Engineer: The target is a bacterial DUF2283 domain-containing protein, possibly just one domain of it: MAEIRVEQQRDDVYLVRVDEGDSSTEHRVTVTDEHVTRFGAGAEAERLLEASFRFLLERESKESILGRFELPVIARYFPEYPDEIRRRLSG

The starting binder is a nanobody, numbered sequentially along its chain: QVQLQESGGGLVQAGGSLRLSCATSTHSISLLTMAWFRQAPGKEREFVAVLLANGGDIDYANSVKNRFTISRDNAKNTVYLQMNSLKPEDTAVYYCAATRRGIMSRNPARFDNWGQGTQVTVSS

Folding the sequences together gives this model.
Amino acid sequence: MAEIRVEQQRDDVYLVRVDEGDSSTEHRVTVTDEHVTRFGAGAEAERLLEASFRFLLERESKESILGRFELPVIARYFPEYPDEIRRRLSG
Amino acid sequence: QVQLQESGGGLVQAGGSLRLSCATSTHSISLLTMAWFRQAPGKEREFVAVLLANGGDIDYANSVKNRFTISRDNAKNTVYLQMNSLKPEDTAVYYCAATRRGIMSRNPARFDNWGQGTQVTVSS
Repeated sequence: MAEIRVEQQRDDVYLVRVDEGDSSTEHRVTVTDEHVTRFGAGAEAERLLEASFRFLLERESKESILGRFELPVIARYFPEYPDEIRRRLSG
Repeated sequence: QVQLQESGGGLVQAGGSLRLSCATSTHSISLLTMAWFRQAPGKEREFVAVLLANGGDIDYANSVKNRFTISRDNAKNTVYLQMNSLKPEDTAVYYCAATRRGIMSRNPARFDNWGQGTQVTVSS
């Protein structure tokens, strides 16, 4: 079971750590206020990122997720992401 | 099917540099996610760098960050891997990979087109 921790580094850059007990990965994700407005369904960046990484981990191992990207890249490559993430956050 | 041709491998001393090239004549590279992977003897193929289609987002393996640079020249339909400050542990066969599919992944299984590989050997 993966543990996801999110920490704002500076400005719009967040460190996301995915820990699976015997291994961990780190990912630096840019999340702007505009991104939070677009995708977050009223949640803050940290909650949006945690839900987004749950979404990604259903599809990829933590080692396969890019080490650095901007949040909207997820929607570019997973067209279902905007609707799915809003559903998960609006619950 | 995307056809890929690597070049630029060779023997180099530690601390040296090489530039690998990967060209295609079958597709526009601006529409492809392009990546470099490498495989040392007895090891699994490992991710080196990726350049995403459109937008040009780039990601590197931690072991090569700040030493390697991926880039592309759309006019020459070629992607490059500039490798600086080479170490003996960089010794491997380097593979260019591409996909037309919309992916954002380091996973070699997500790439459906591969070059033949080019040997890079770094001596101490």

Where does it sit?

Analyst: All structures and binding outcomes here are computed, not measured. CDR3 puts M104 against the target's hydrophobic L66, F69, V73, I74, Y77 and F78, while S105 and R110 engage target E60. In CDR2, D57 forms a salt bridge with target R76.

Engineer: The first mutant has D to Y at position 59 and R to K at 106. D59 hydrogen-bonds to the backbone of target G67 and R68; R106 packs against target S64 and L66.

Analyst: Predicted affinity falls sharply, and no reliable pose emerges. Losing D59's hydrogen bonds may matter, but the swaps cannot be separated.

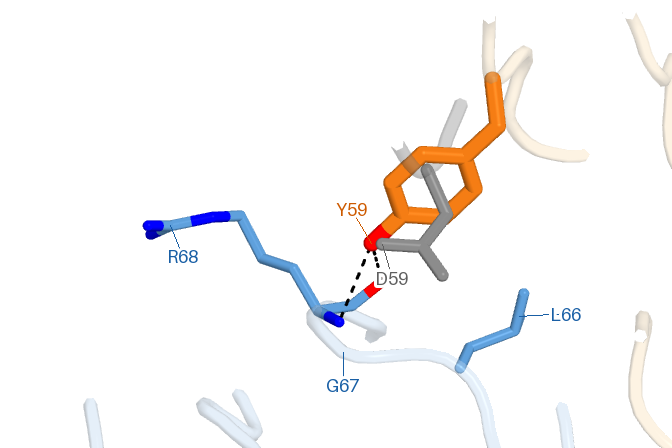
Binder D to Y at position 59 beside target L66, G67 and R68, with the old side chain gray, the new orange and the target blue. Only one of the repeated predictions is pictured each time, with dashes for its possible hydrogen bonds; the discussion ignores those that don't recur across predictions.

Engineer: What about G to S at position 55, which grazes target R76, with M to V at 104, on the hydrophobic patch?

Analyst: The pair is predicted to strengthen binding and becomes the running best. V104 packs against target F69, V73 and I74 and makes a backbone hydrogen bond with L66. S55 brushes target E70, and binder D57 moves from R76 to R68. Compact valine may let the loop settle closer, though neither swap is isolated.

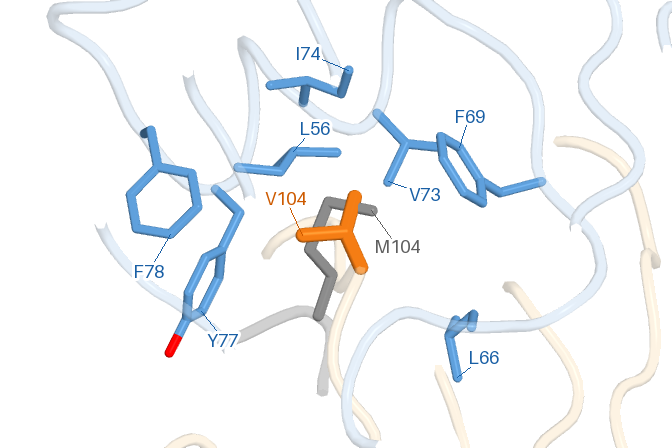
M to V at position 104 among target L56, L66, F69, V73, I74, Y77 and F78.

Engineer: Next is I to T at position 58, which hardly reaches target R68.

Analyst: Predicted affinity falls. T58 is equally peripheral, but its neighbour D57 loses its salt bridge with R68. Isoleucine may help position that aspartate.

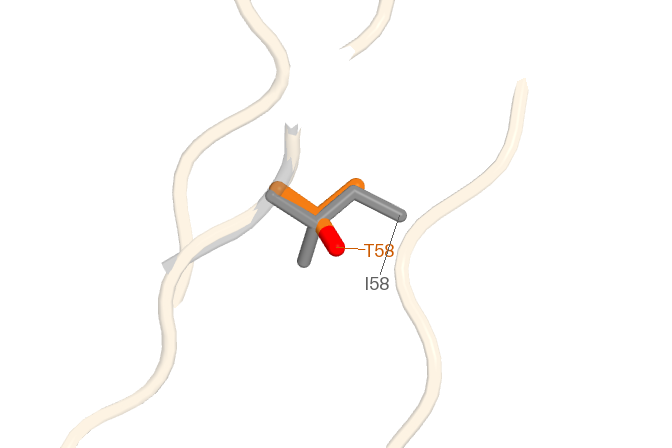
I to T at position 58, with no target residue close enough to draw.

Engineer: Suppose that swap comes with N to D at position 54, which skims target E70 and R76?

Analyst: Together they are predicted to weaken binding greatly. D54 gains a salt bridge with R76, but D57's bridge to R68 disappears again. The new charge pair evidently offers no rescue.

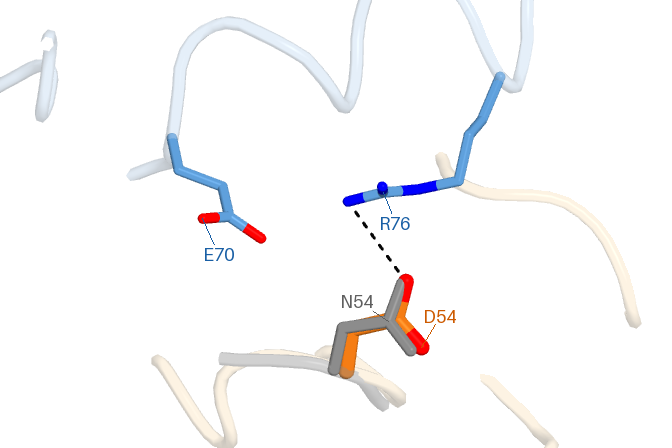
N to D at position 54 near target E70 and R76.

Engineer: Take I to G at position 103, which rests on target Y77, and V to M at 104, on the patch.

Analyst: Predicted affinity drops steeply. Methionine reaches more hydrophobic residues but lacks the backbone bond to target L66, and G103 scarcely meets Y77. Binder V50, L52 and D57 also lose packing, so the broader reach may come with poorer seating.

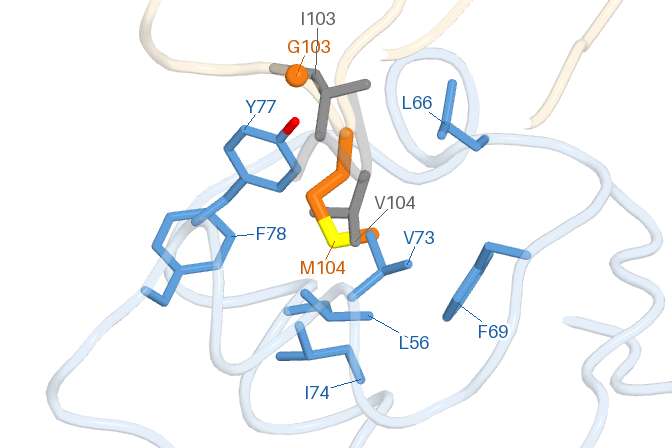
V to M at position 104 and I to G at 103, with target L56, L66, F69, V73, I74, Y77 and F78.

Engineer: And I to R at position 103, again at Y77, with N to V at 107, which brushes target E60 and S64?

Analyst: This is predicted to weaken binding severely, with no dependable pose. Arginine may suit the hydrophobic surroundings poorly, though valine could contribute.

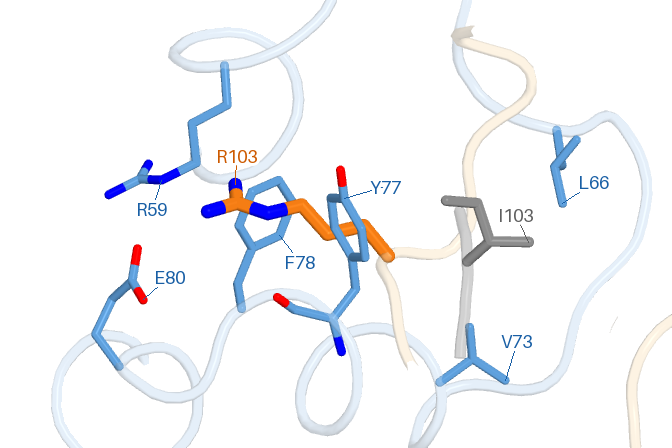
I to R at position 103, overlaid on the earlier pose, with target R59, L66, V73, Y77, F78 and E80.

Engineer: D57 packs against target R68 and pairs with its charge. What does D to S at position 57 do?

Analyst: Predicted affinity falls. S57 and S55 both hydrogen-bond to target E70, which apparently cannot replace the salt bridge.

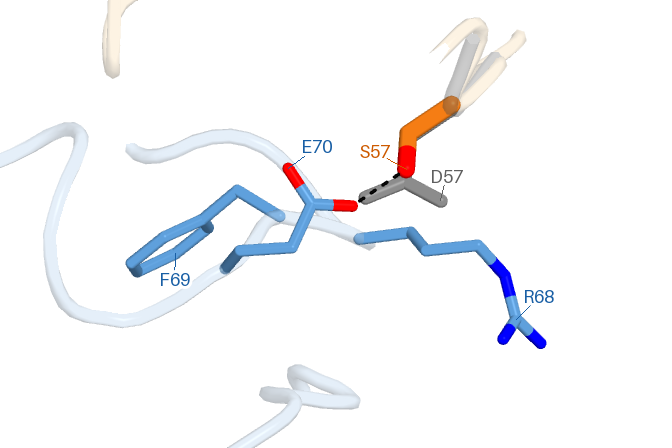
D to S at position 57 beside target R68, F69 and E70.

Engineer: How about D to V at position 57, facing the same arginine?

Analyst: It is predicted to weaken binding. Valine keeps the packing against R68 without the charge pairing, and binder L52 loses target L66. The negative charge seems to matter.

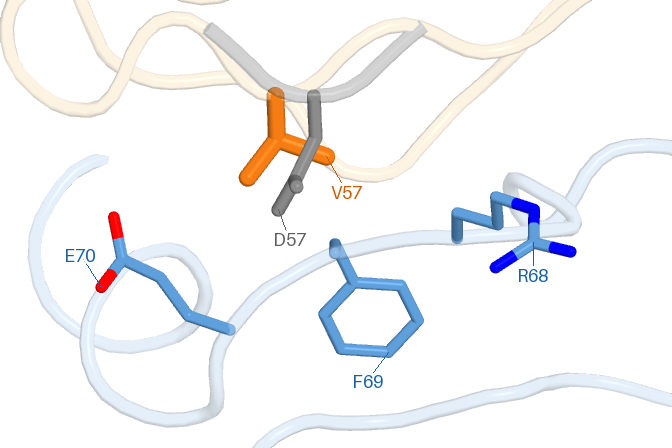
D to V at position 57 beside target R68, F69 and E70.

Engineer: Now D to N at position 57, R68's partner, with V to P at 104, which contacts target F69, V73 and I74.

Analyst: Predicted affinity falls a long way. Neutral N57 leaves R68. P104 keeps the backbone bond to target L66 but packs against L56, V73 and Y77, giving up F69 and I74. Both losses plausibly count.

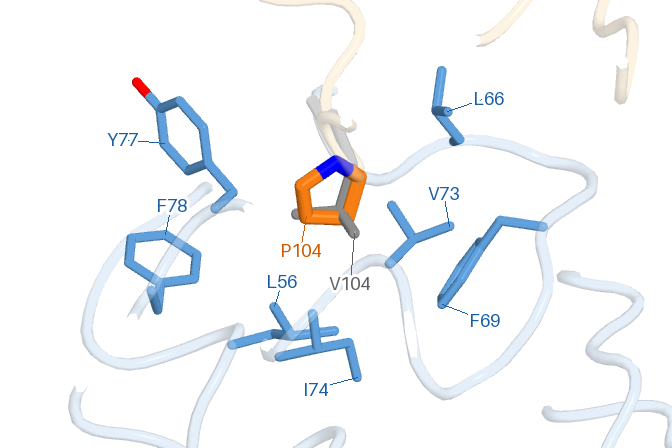
V to P at position 104 among target L56, L66, F69, V73, I74, Y77 and F78.

Engineer: What of S to V at position 55, just within reach of target E70?

Analyst: That lone swap is predicted to weaken binding greatly. V55 still only grazes E70, but binder D57 leaves R68 and bonds to E70's backbone, bringing two negative charges close. Branched valine may distort the CDR2 turn.

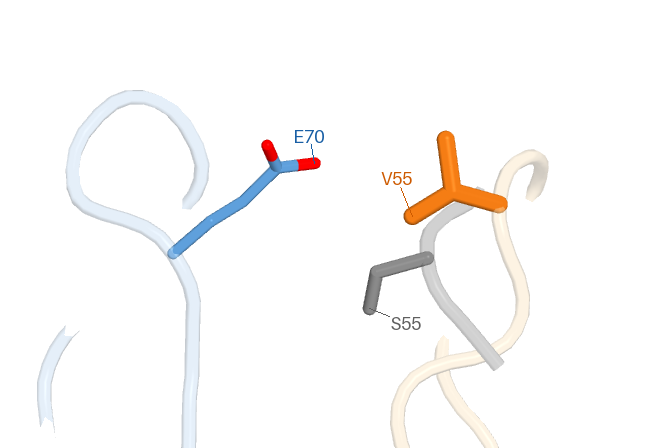
S to V at position 55 beside target E70.

Engineer: Consider G to A at position 102 and S to V at 105. G102 skims target V73, R76 and Y77; S105 hydrogen-bonds to target E60.

Analyst: Predicted affinity plunges, and the pose is uncertain. Valine has no hydroxyl for E60, and alanine may restrict the loop; either could be responsible.

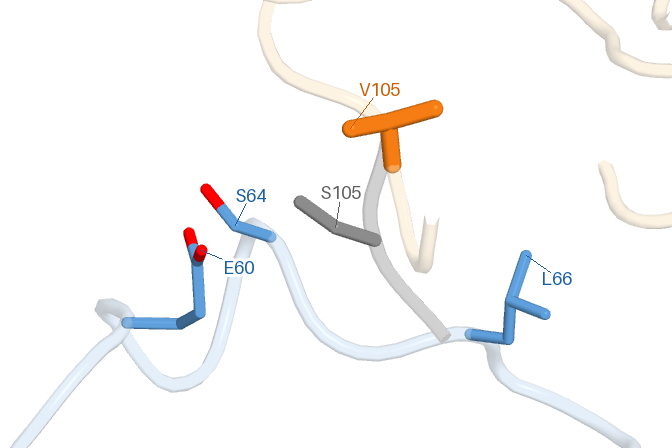
S to V at position 105 near target E60, S64 and L66.

Engineer: Another mutant has G to D at position 56, which has no stable contact, and D to I at 57, opposite R68.

Analyst: Here predicted affinity falls. I57 packs against target R68, F69 and E70, while D56 finds no partner. Extra packing again seems a poor trade for the salt bridge.

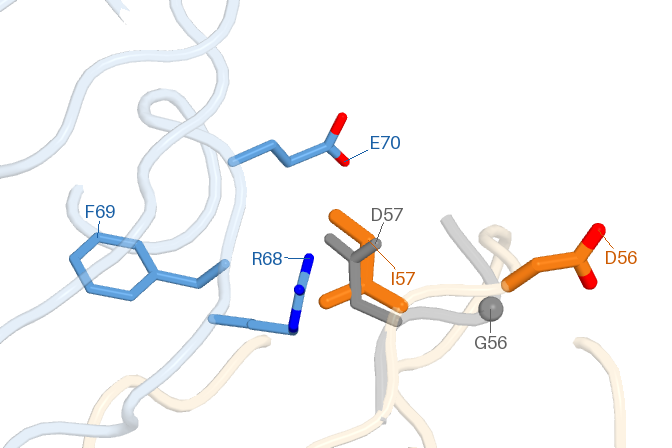
D to I at position 57 and G to D at 56, with target R68, F69 and E70.

Engineer: T99 in CDR3 has no lasting contact either. What follows from T to I at position 99?

Analyst: Predicted affinity rises, making this the running best. I99 lightly touches target Y77, and binder S55 now packs against target E70. Isoleucine may extend the nonpolar surface around Y77 or steady the loop.

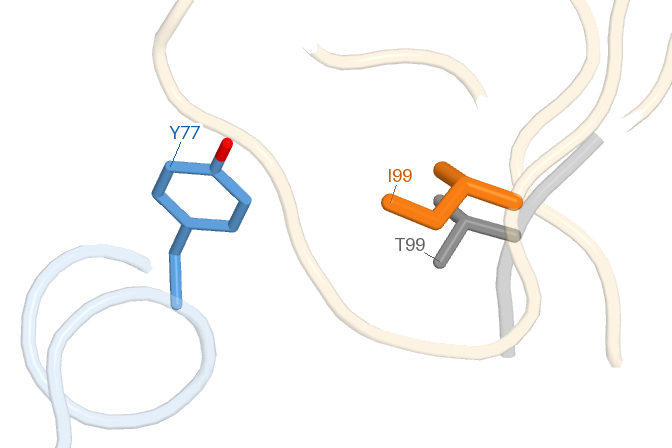
T to I at position 99 near target Y77.

Engineer: Then S to Y at position 30, a CDR1 residue with no steady contact, plus D to V at 57, paired with R68?

Analyst: The combination is predicted to weaken binding. Y30 makes no steady contact, V57 merely packs against R68, and S55 loses its packing on E70. This matches valine's earlier effect alone.

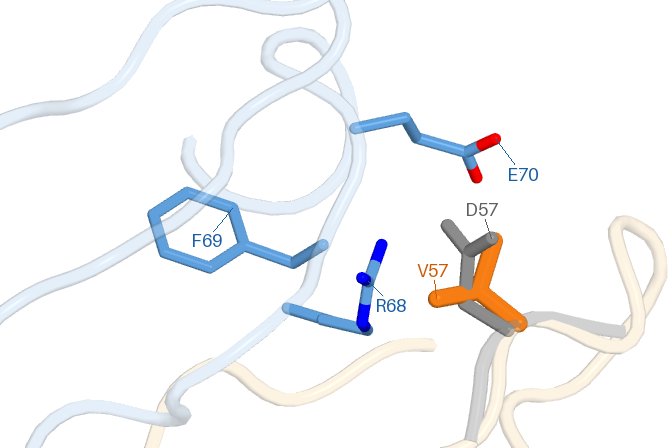
D to V at position 57 with target R68, F69 and E70.

Engineer: How do N to L at position 107 and F to W at 111 fare? N107 grazes target E60 and S64; F111 has no persistent contact.

Analyst: Predicted affinity rises, and both join the running best. L107 packs against S64, and framework F47 gains target L66 as binder L52 loses it. W111 still makes no steady contact, so any effect is probably indirect, and the credit cannot be divided.

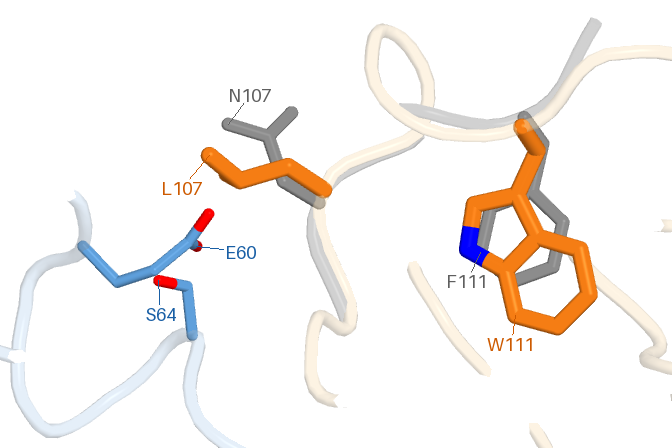
N to L at position 107 and F to W at 111, with target E60 and S64.

Engineer: What about G to Y at position 102, at the edge of target V73, R76 and Y77?

Analyst: It is predicted to weaken binding substantially. Y102 packs against V73 and R76, but binder V50 loses target L66, R101 loses Y77, and R110 loses its bond to the backbone of target R59. The ring probably displaces the loop.

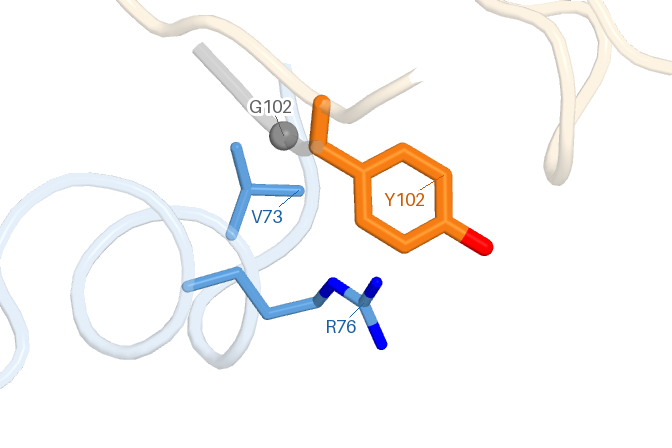
G to Y at position 102 beside target V73 and R76.

Engineer: And R to I at position 101, which lies against target Y77, with S to H at 105, bonded to target E60?

Analyst: Predicted affinity falls heavily, with no trustworthy pose. Histidine may be too bulky beside E60, although losing R101 could matter too.

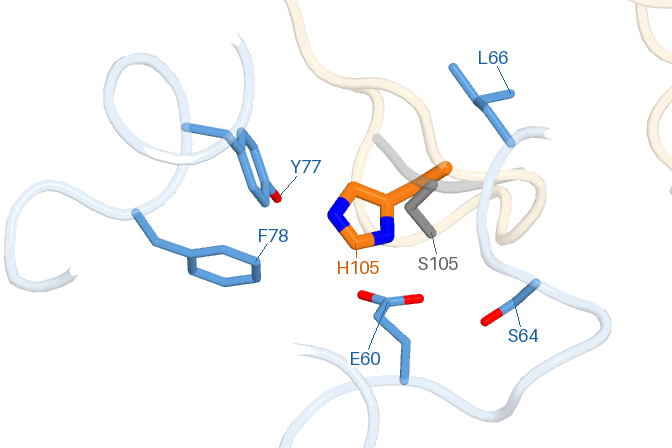
S to H at position 105, overlaid on the earlier pose, with target E60, S64, L66, Y77 and F78.

Engineer: Which design comes out best overall?

Analyst: The one carrying S55, I99, V104, L107 and W111. Its modelled interface is confident and its predicted affinity far above the start's: QVQLQESGGGLVQAGGSLRLSCATSTHSISLLTMAWFRQAPGKEREFVAVLLANSGDIDYANSVKNRFTISRDNAKNTVYLQMNSLKPEDTAVYYCAAIRRGIVSRLPARWDNWGQGTQVTVSS

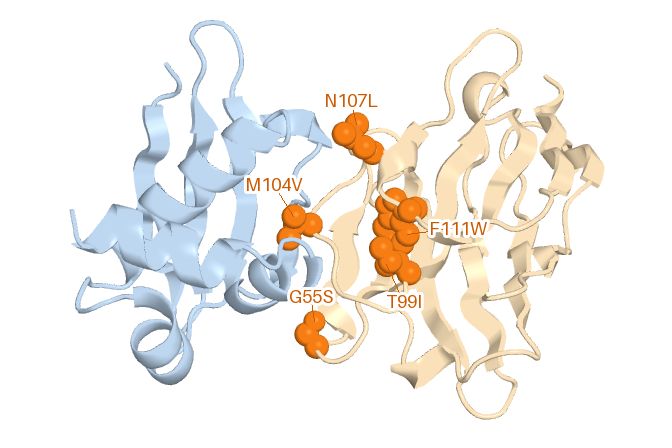
The final complex, target pale blue and binder pale orange, with side chains changed from the start as orange spheres.

Engineer: So what does this target want from a binder?

Analyst: The predictions favor a compact hydrophobic residue at binder position 104, packing against target F69, V73 and I74 while its backbone bonds to L66. Binder I99, R101 and I103 surround target Y77, F47 and V50 cover L66, and L107 and R106 meet S64.

Around that core, they favor aspartate at 57 for target R68, aspartate at 59 for G67's backbone, and S105 and R110 for E60. Keep 55 small, 58 isoleucine and 102 glycine. Avoid neutralizing 57, branching at 55 or bulk at 102, since added contacts can cost more than they bring when they unseat established ones.